# A helical minibinder against a DUF5675 domain

The surface covered by this binder is a stretch of beta strands and adjoining loops on a DUF5675 domain-containing protein from Cytophagales. It mixes hydrophobic side chains with polar and charged ones. The binder is a 92-residue minibinder that meets this surface with its first and second helices.

Target sequence: MNSLVLIRTHFEEKQTLGQLFVLNDQADELFSCFTLELPWKDNEQFVSCIPAGRYKVVPRNSEKYGDHLHILGVPDRSLILIHEANFYFELLGCICIGRKQLDINGDSLKDVTSSVATKNKLLSFITQPTEISIS

Starting binder sequence: MRERLYAILNVLFRILLVYAMRQKSKKILRLIVRIYKFFVDNNLSKEDVDEIEKFKIEAQKLEKEKDPKKMLKLVKRLEKAYLRIKKKIESQ

Folding the sequences together gives this model.
């Protein structure tokens, strides 16, 4: 069973940057990508990234995002997703993914690129319920 | 114990991941992610968590010094500790 590891690397005023890894049962890396989240604000709804911990993750589908991933069991939070987006201001506590971390809108903050393609690649490895470990 | 372990691992592995990225070394990166995964998946003894915390403290000092040779030595020592802990746990 493939699993997920998110290691957060940079904690900025308006955002958190990291890397997401897909590992097989031998902890070999099958895929990796970059992440963007909101800053840590004491787990406050809509403005904070979620706490470090281990969470169950399930495939989910919705009209807005199509196929994506849903992180379950987050204390005091609901509908925490891994979905496509490029900028921190598109997020209400979810995690978005991309191929690179670059400033693409000129605001001097790194964003994530190719988010839809990255999501689709991630989903090719995560087809069943699994776990994510978030630092 | 789990909360303490996560606090230790979050600091240690953030530093190690940034180091691996700066060295542009896929080998080091794969190693640190494998070790991280093992530590979060298993019930580690207090003694092992105490040992891992010493690695965190040393990593914090080395991050400030920006000496890649010393950081590589730390990674190699961490790998040895990981292999010993893994063998202990797998031996039941």

All structures and outcomes here are computed, and none has been measured in a laboratory. Each variant carries one substitution in the binder and is compared with the template, meaning the best design up to that point.

## Helix 1 along the target's strands and loops

According to the prediction, the Tyr6 to Gln variant binds the target better than the starting design. On helix 1, the binder's Tyr6 lies against target Arg54, whereas Gln6 only grazes target Ala52, Ile134 and Ser135. Such light contacts do not explain the gain, although a smaller, flexible polar side chain may be easier to accommodate here than an aromatic ring. Gln6 is carried forward in the template.

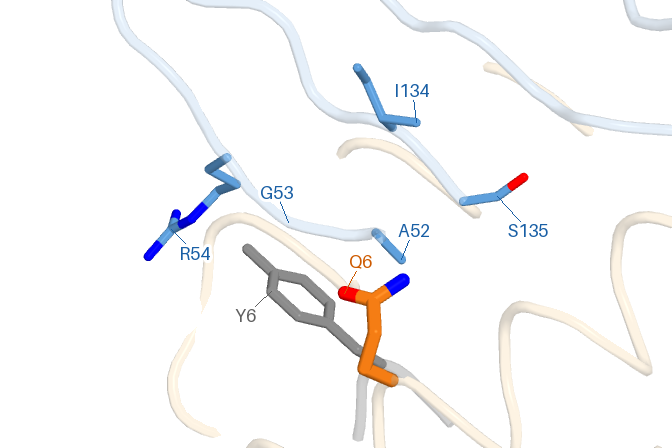
Binder Tyr6 to Gln, with the old side chain in gray, the new one in orange, and target Ala52, Gly53, Arg54, Ile134 and Ser135 in blue. Here and below, any dashes link polar atoms that lie close in one sampled model; the description keeps to bonds found in a majority of the models.

Val18 to Tyr, farther along the same helix, is predicted to strongly disfavor binding. The binder's valine rests on target Thr9, while the tyrosine meets target His10 instead. A large, rigid ring may be unable to sit as closely against this strand, giving up the Thr9 contact for a poorer one. The template keeps Val18.

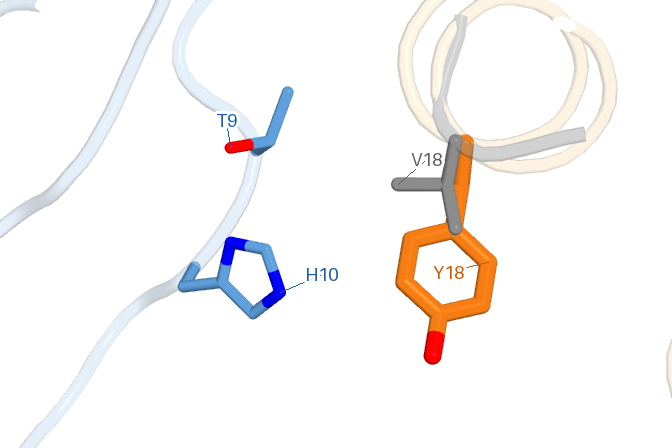
Binder Val18 to Tyr beside target Thr9 and His10.

With Asn10 to Ile, predicted affinity holds about steady. Both helix 1 side chains contact target Ser135, and the isoleucine also reaches target Ala52, whose backbone gains a hydrogen bond from binder Gln6. These additions bring no clear benefit, which suggests that the position accepts a modestly sized residue of either polarity. Asn10 stays.

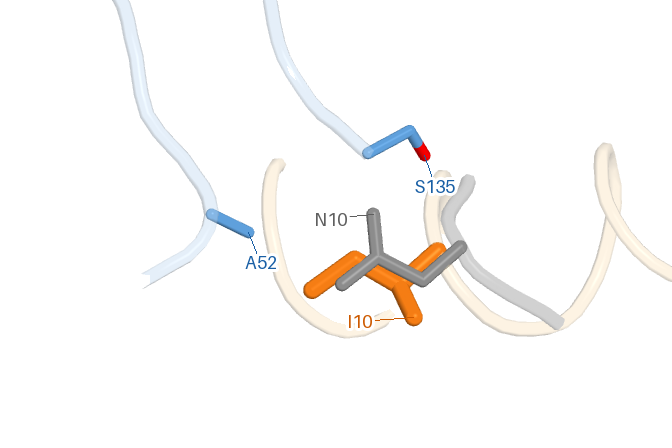
Binder Asn10 to Ile near target Ala52 and Ser135.

## Helix 3

The Glu63 to Phe variant is expected to associate with the target far less readily than the template. Neither side chain makes a consistent contact with the target, so the interface offers no explanation. Replacing a charge with a hydrophobic ring could disturb the binder's own helical bundle, but that is conjecture. Glu63 is retained.

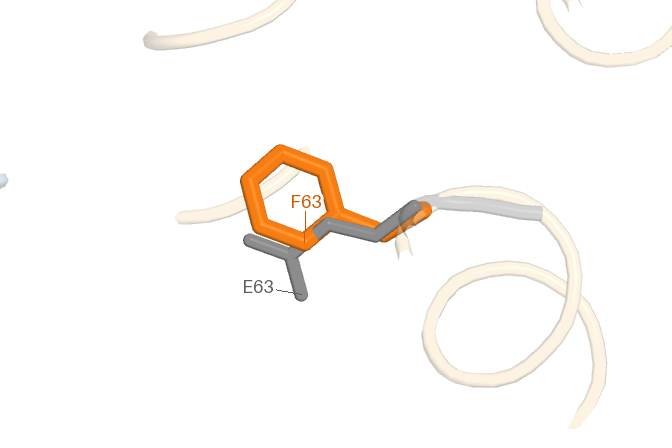
Binder Glu63 to Phe, with no target residue near enough to draw.

## The contact face of helix 2

Asp41 to Leu seems, in the model, to diminish affinity greatly. The binder's Asp41 forms a salt bridge with target Arg54, while also lying near the like charge of target Glu131. With leucine, the binder cannot be placed reliably on the target. The salt bridge probably matters much more than any repulsion relieved by removing the charge, and Asp41 stays.

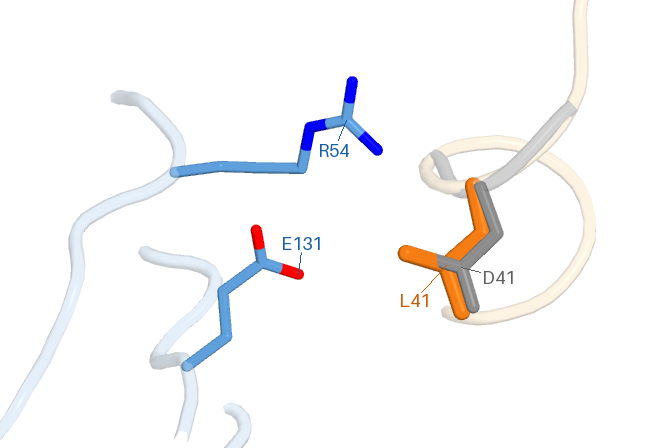
Binder Asp41 to Leu, laid onto the template's pose, with target Arg54 and Glu131.

The prediction has the Val33 to Ala variant binding far worse than the template. The binder's Val33 sits against target Phe21 and Leu23, a hydrophobic patch on the strands, and the alanine variant has no well-defined binding position. A lone methyl group is likely too small to cover the patch as the branched valine does. Val33 is kept.

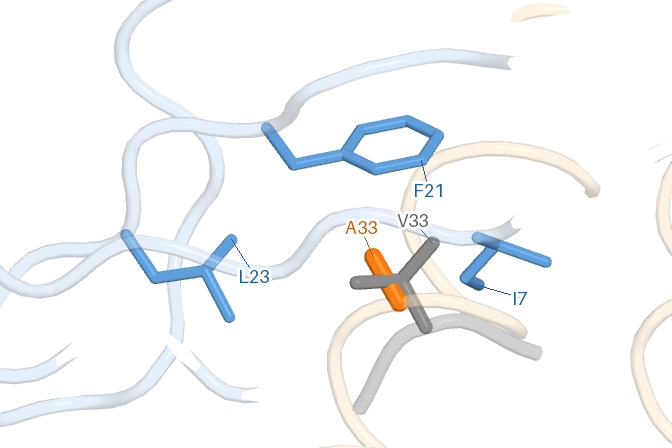
Binder Val33 to Ala with target Ile7, Phe21 and Leu23.

Arg34 to Met, at the next position, strongly disfavors binding in the model. The binder's arginine engages a target loop through a hydrogen bond to the Gln26 backbone, contact with Ala27 and a salt bridge with Asp28. Methionine merely brushes target Ala27. It is long but uncharged and cannot donate a hydrogen bond, which plausibly accounts for the loss. Arg34 remains.

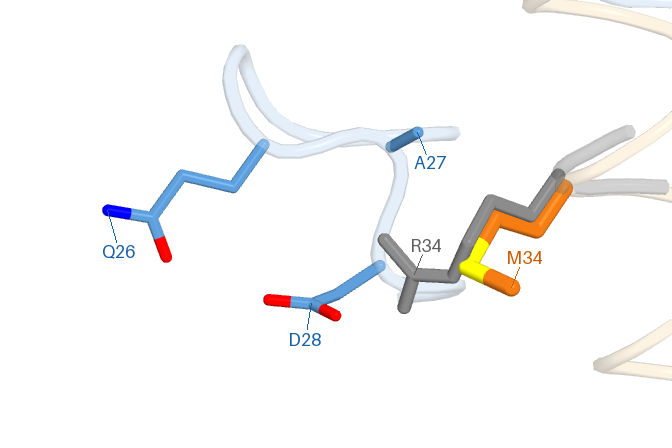
Binder Arg34 to Met beside target Gln26, Ala27 and Asp28.

With Lys37 to Ala, computed affinity goes down sharply. In the template, the binder's lysine lies across target Val5 and Leu23, while alanine keeps only a faint contact with Leu23. Binder Tyr36 gains a hydrogen bond to target Ser133, and binder Asp41 is no longer close to target Glu131, but these shifts do not compensate. The lysine's hydrocarbon stem appears to serve as hydrophobic cover, and the template retains it.

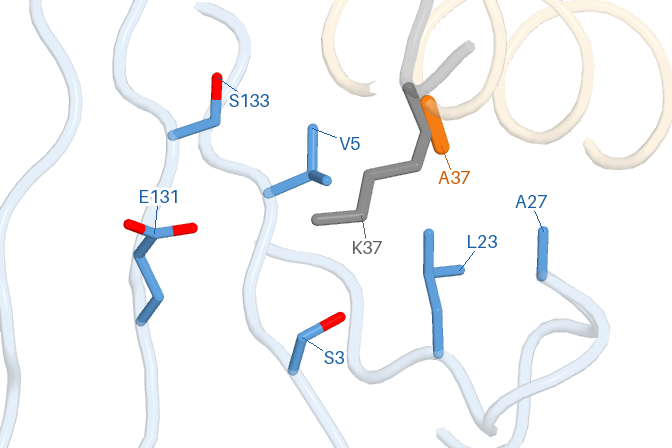
Binder Lys37 to Ala with target Ser3, Val5, Leu23, Ala27, Glu131 and Ser133.

## Helices 1 and 2 across the strands and their margins

The Leu17 to Tyr variant is predicted to associate far less readily than the template. On helix 1, the binder's leucine contacts target Ile7, Thr9 and Phe21. Tyrosine keeps these partners and also reaches target Gln19, forming a hydrogen bond. However, binder Arg14 loses contact with target Thr9, and binder Tyr36 with target Ile7. The bigger ring may wedge its neighbors away from the strands, costing more than the hydrogen bond returns. Leu17 stays.

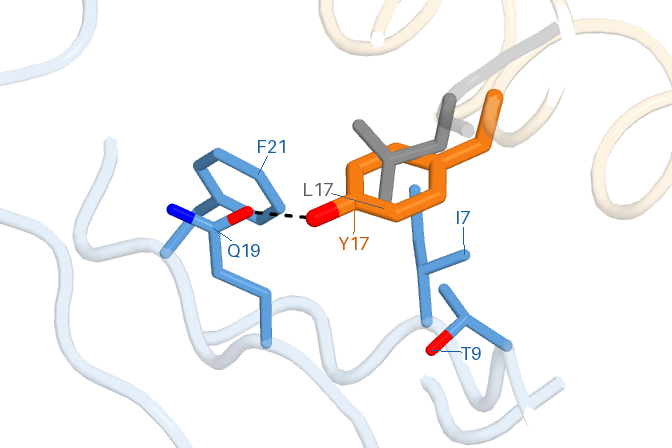
Binder Leu17 to Tyr among target Ile7, Thr9, Gln19 and Phe21.

Arg34 to Tyr appears to diminish predicted affinity severely. Where the binder's arginine holds the target loop from Gln26 to Asp28, the tyrosine variant yields no trustworthy arrangement of the complex. Like methionine, tyrosine lacks a positive charge, so both results point to a need for pairing with target Asp28. The template is unchanged.

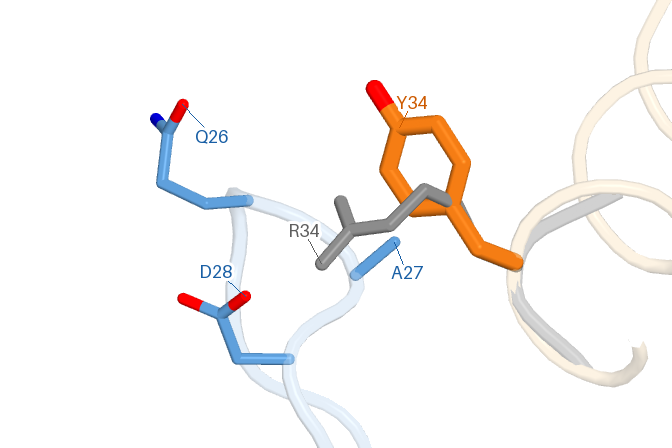
Binder Arg34 to Tyr with target Gln26, Ala27 and Asp28.

According to the model, the Arg14 to Lys variant binds worse than the template. Both helix 1 side chains are positive and both lie against target Thr9 and Phe11, so the contacts leave the difference unexplained. One possibility is that arginine's flat guanidinium group suits the aromatic ring better than lysine's compact amine. Arg14 is kept.

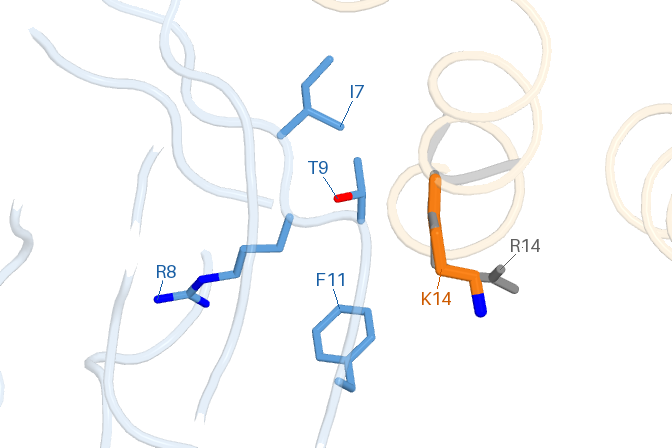
Binder Arg14 to Lys near target Ile7, Arg8, Thr9 and Phe11.

Val40 to Lys, within the binding region of helix 2, is computed to disfavor binding heavily. The binder's Val40 makes a backbone hydrogen bond to target Arg54, and with lysine the binder's placement becomes uncertain. The longer side chain may not fit here, and it would also bring a positive charge near the target's arginine. It is not carried forward.

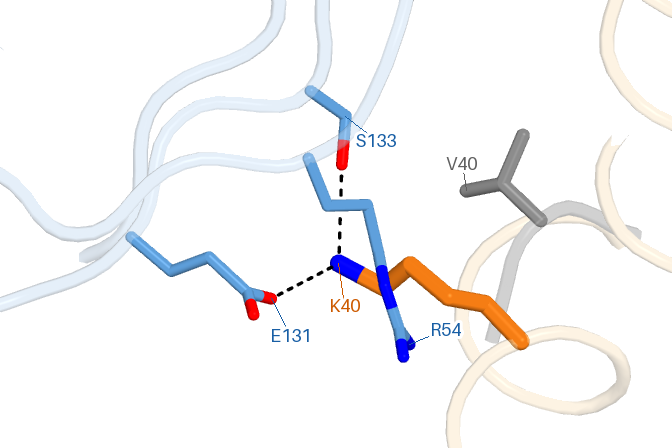
Binder Val40 to Lys with target Arg54, Glu131 and Ser133.

With Val40 to Trp, predicted affinity also falls steeply. The binder's tryptophan leans on target Gly53 and Arg54, but the backbone hydrogen bond is gone. Binder Asp41 is no longer near the like charge of target Glu131, which does not rescue the variant. Since both a charged and a neutral replacement fare badly, size is the likely common problem: extra bulk may keep the backbone from approaching the target. Val40 stays.

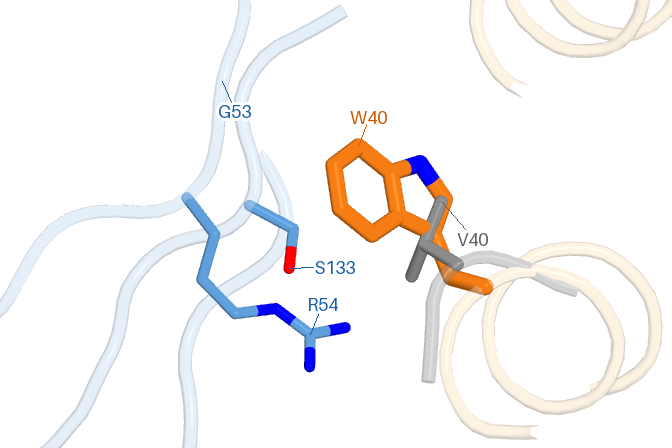
Binder Val40 to Trp beside target Gly53, Arg54 and Ser133.

The Arg34 to Lys variant is expected to associate about as readily as the template. The binder's lysine preserves the contact with target Ala27 and the salt bridge with target Asp28, but loses the hydrogen bond to the backbone of target Gln26. Taken with the methionine and tyrosine variants, this suggests that the charge is what matters and that this hydrogen bond is dispensable. The template keeps arginine.

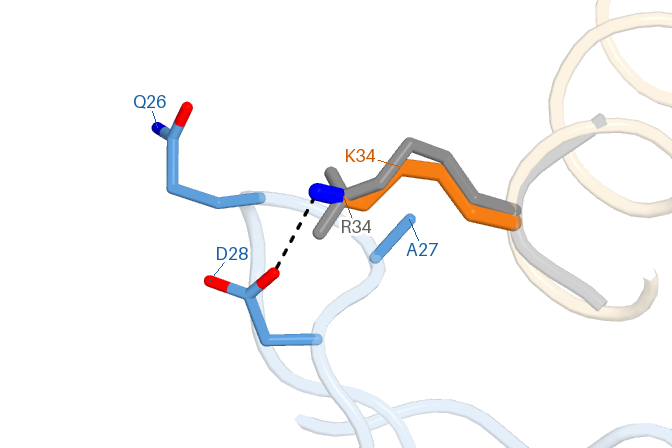
Binder Arg34 to Lys near target Gln26, Ala27 and Asp28.

Leu29 to Arg seems to enhance affinity in the prediction. On helix 2, the binder's leucine contacts target Phe21. Arginine maintains that contact and adds a salt bridge with the target's Glu29, while binder Leu17 gains a contact with target Gln19. Arginine probably suits this boundary between a hydrophobic patch and an acidic loop because it combines a hydrocarbon stem with a charged tip. Arg29 joins Gln6 in the template.

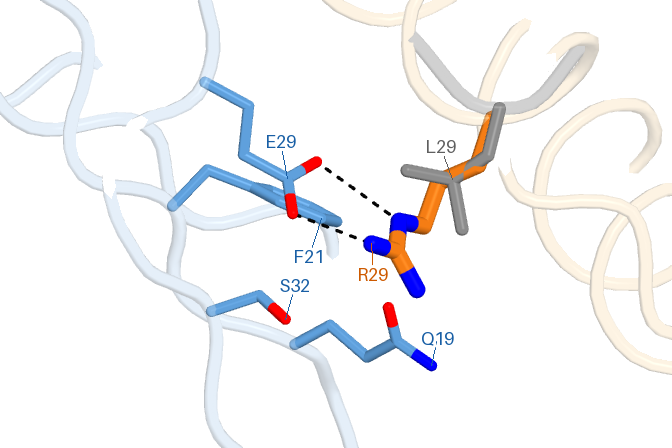
Binder Leu29 to Arg with target Gln19, Phe21, Glu29 and Ser32.

By the prediction, the Val18 to Arg variant binds about as well as this template. Like valine, the binder's arginine contacts target Thr9, and it also forms a hydrogen bond to that residue's backbone and reaches target His10. Keeping the Thr9 contact may be why flexible arginine is tolerated where tyrosine is not, though the added interactions bring no clear gain. Val18 is retained.

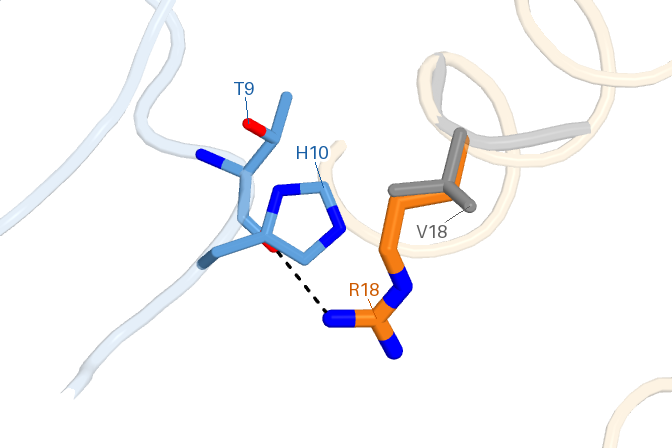
Binder Val18 to Arg beside target Thr9 and His10.

## The whole interface

The best design overall combines Tyr6 to Gln with Leu29 to Arg, and is predicted to bind far better than the starting design.

Final binder sequence: MRERLQAILNVLFRILLVYAMRQKSKKIRRLIVRIYKFFVDNNLSKEDVDEIEKFKIEAQKLEKEKDPKKMLKLVKRLEKAYLRIKKKIESQ

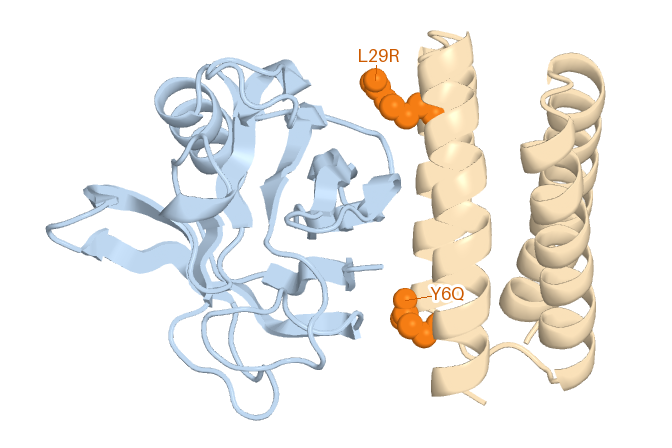
The final complex, with the target in pale blue, the binder in pale orange, and the side chains that differ from the start as orange spheres.

Over the target's strands, the predictions favor close-fitting aliphatic cover. Binder Leu17 and Val33, helped by the stem of Lys37, lie over the hydrophobic patch formed by target Val5, Ile7, Phe21 and Leu23. Beside them, binder position 14 does better with arginine than lysine, and position 18 accepts valine or arginine, both of which stay in touch with target Thr9.

Around that patch, the predictions favor complementary charge: binder Arg29 for target Glu29, arginine or lysine at binder position 34 for target Asp28, and binder Asp41 for target Arg54. Near that target arginine, the binder does best with compact valine at position 40 and with glutamine in place of tyrosine at position 6. Binder position 10 takes asparagine or isoleucine about equally well.

The binder substitutions to avoid, as modelled, are alanine at 33 or 37, uncharged residues at 34 or 41, tyrosine at 17 or 18, bulky residues at 40, and phenylalanine at 63, even though that position has no steady contact with the target. Extra contacts alone are a poor guide on this surface, where the predictions favor side chains that fit the available space and preserve the salt bridges.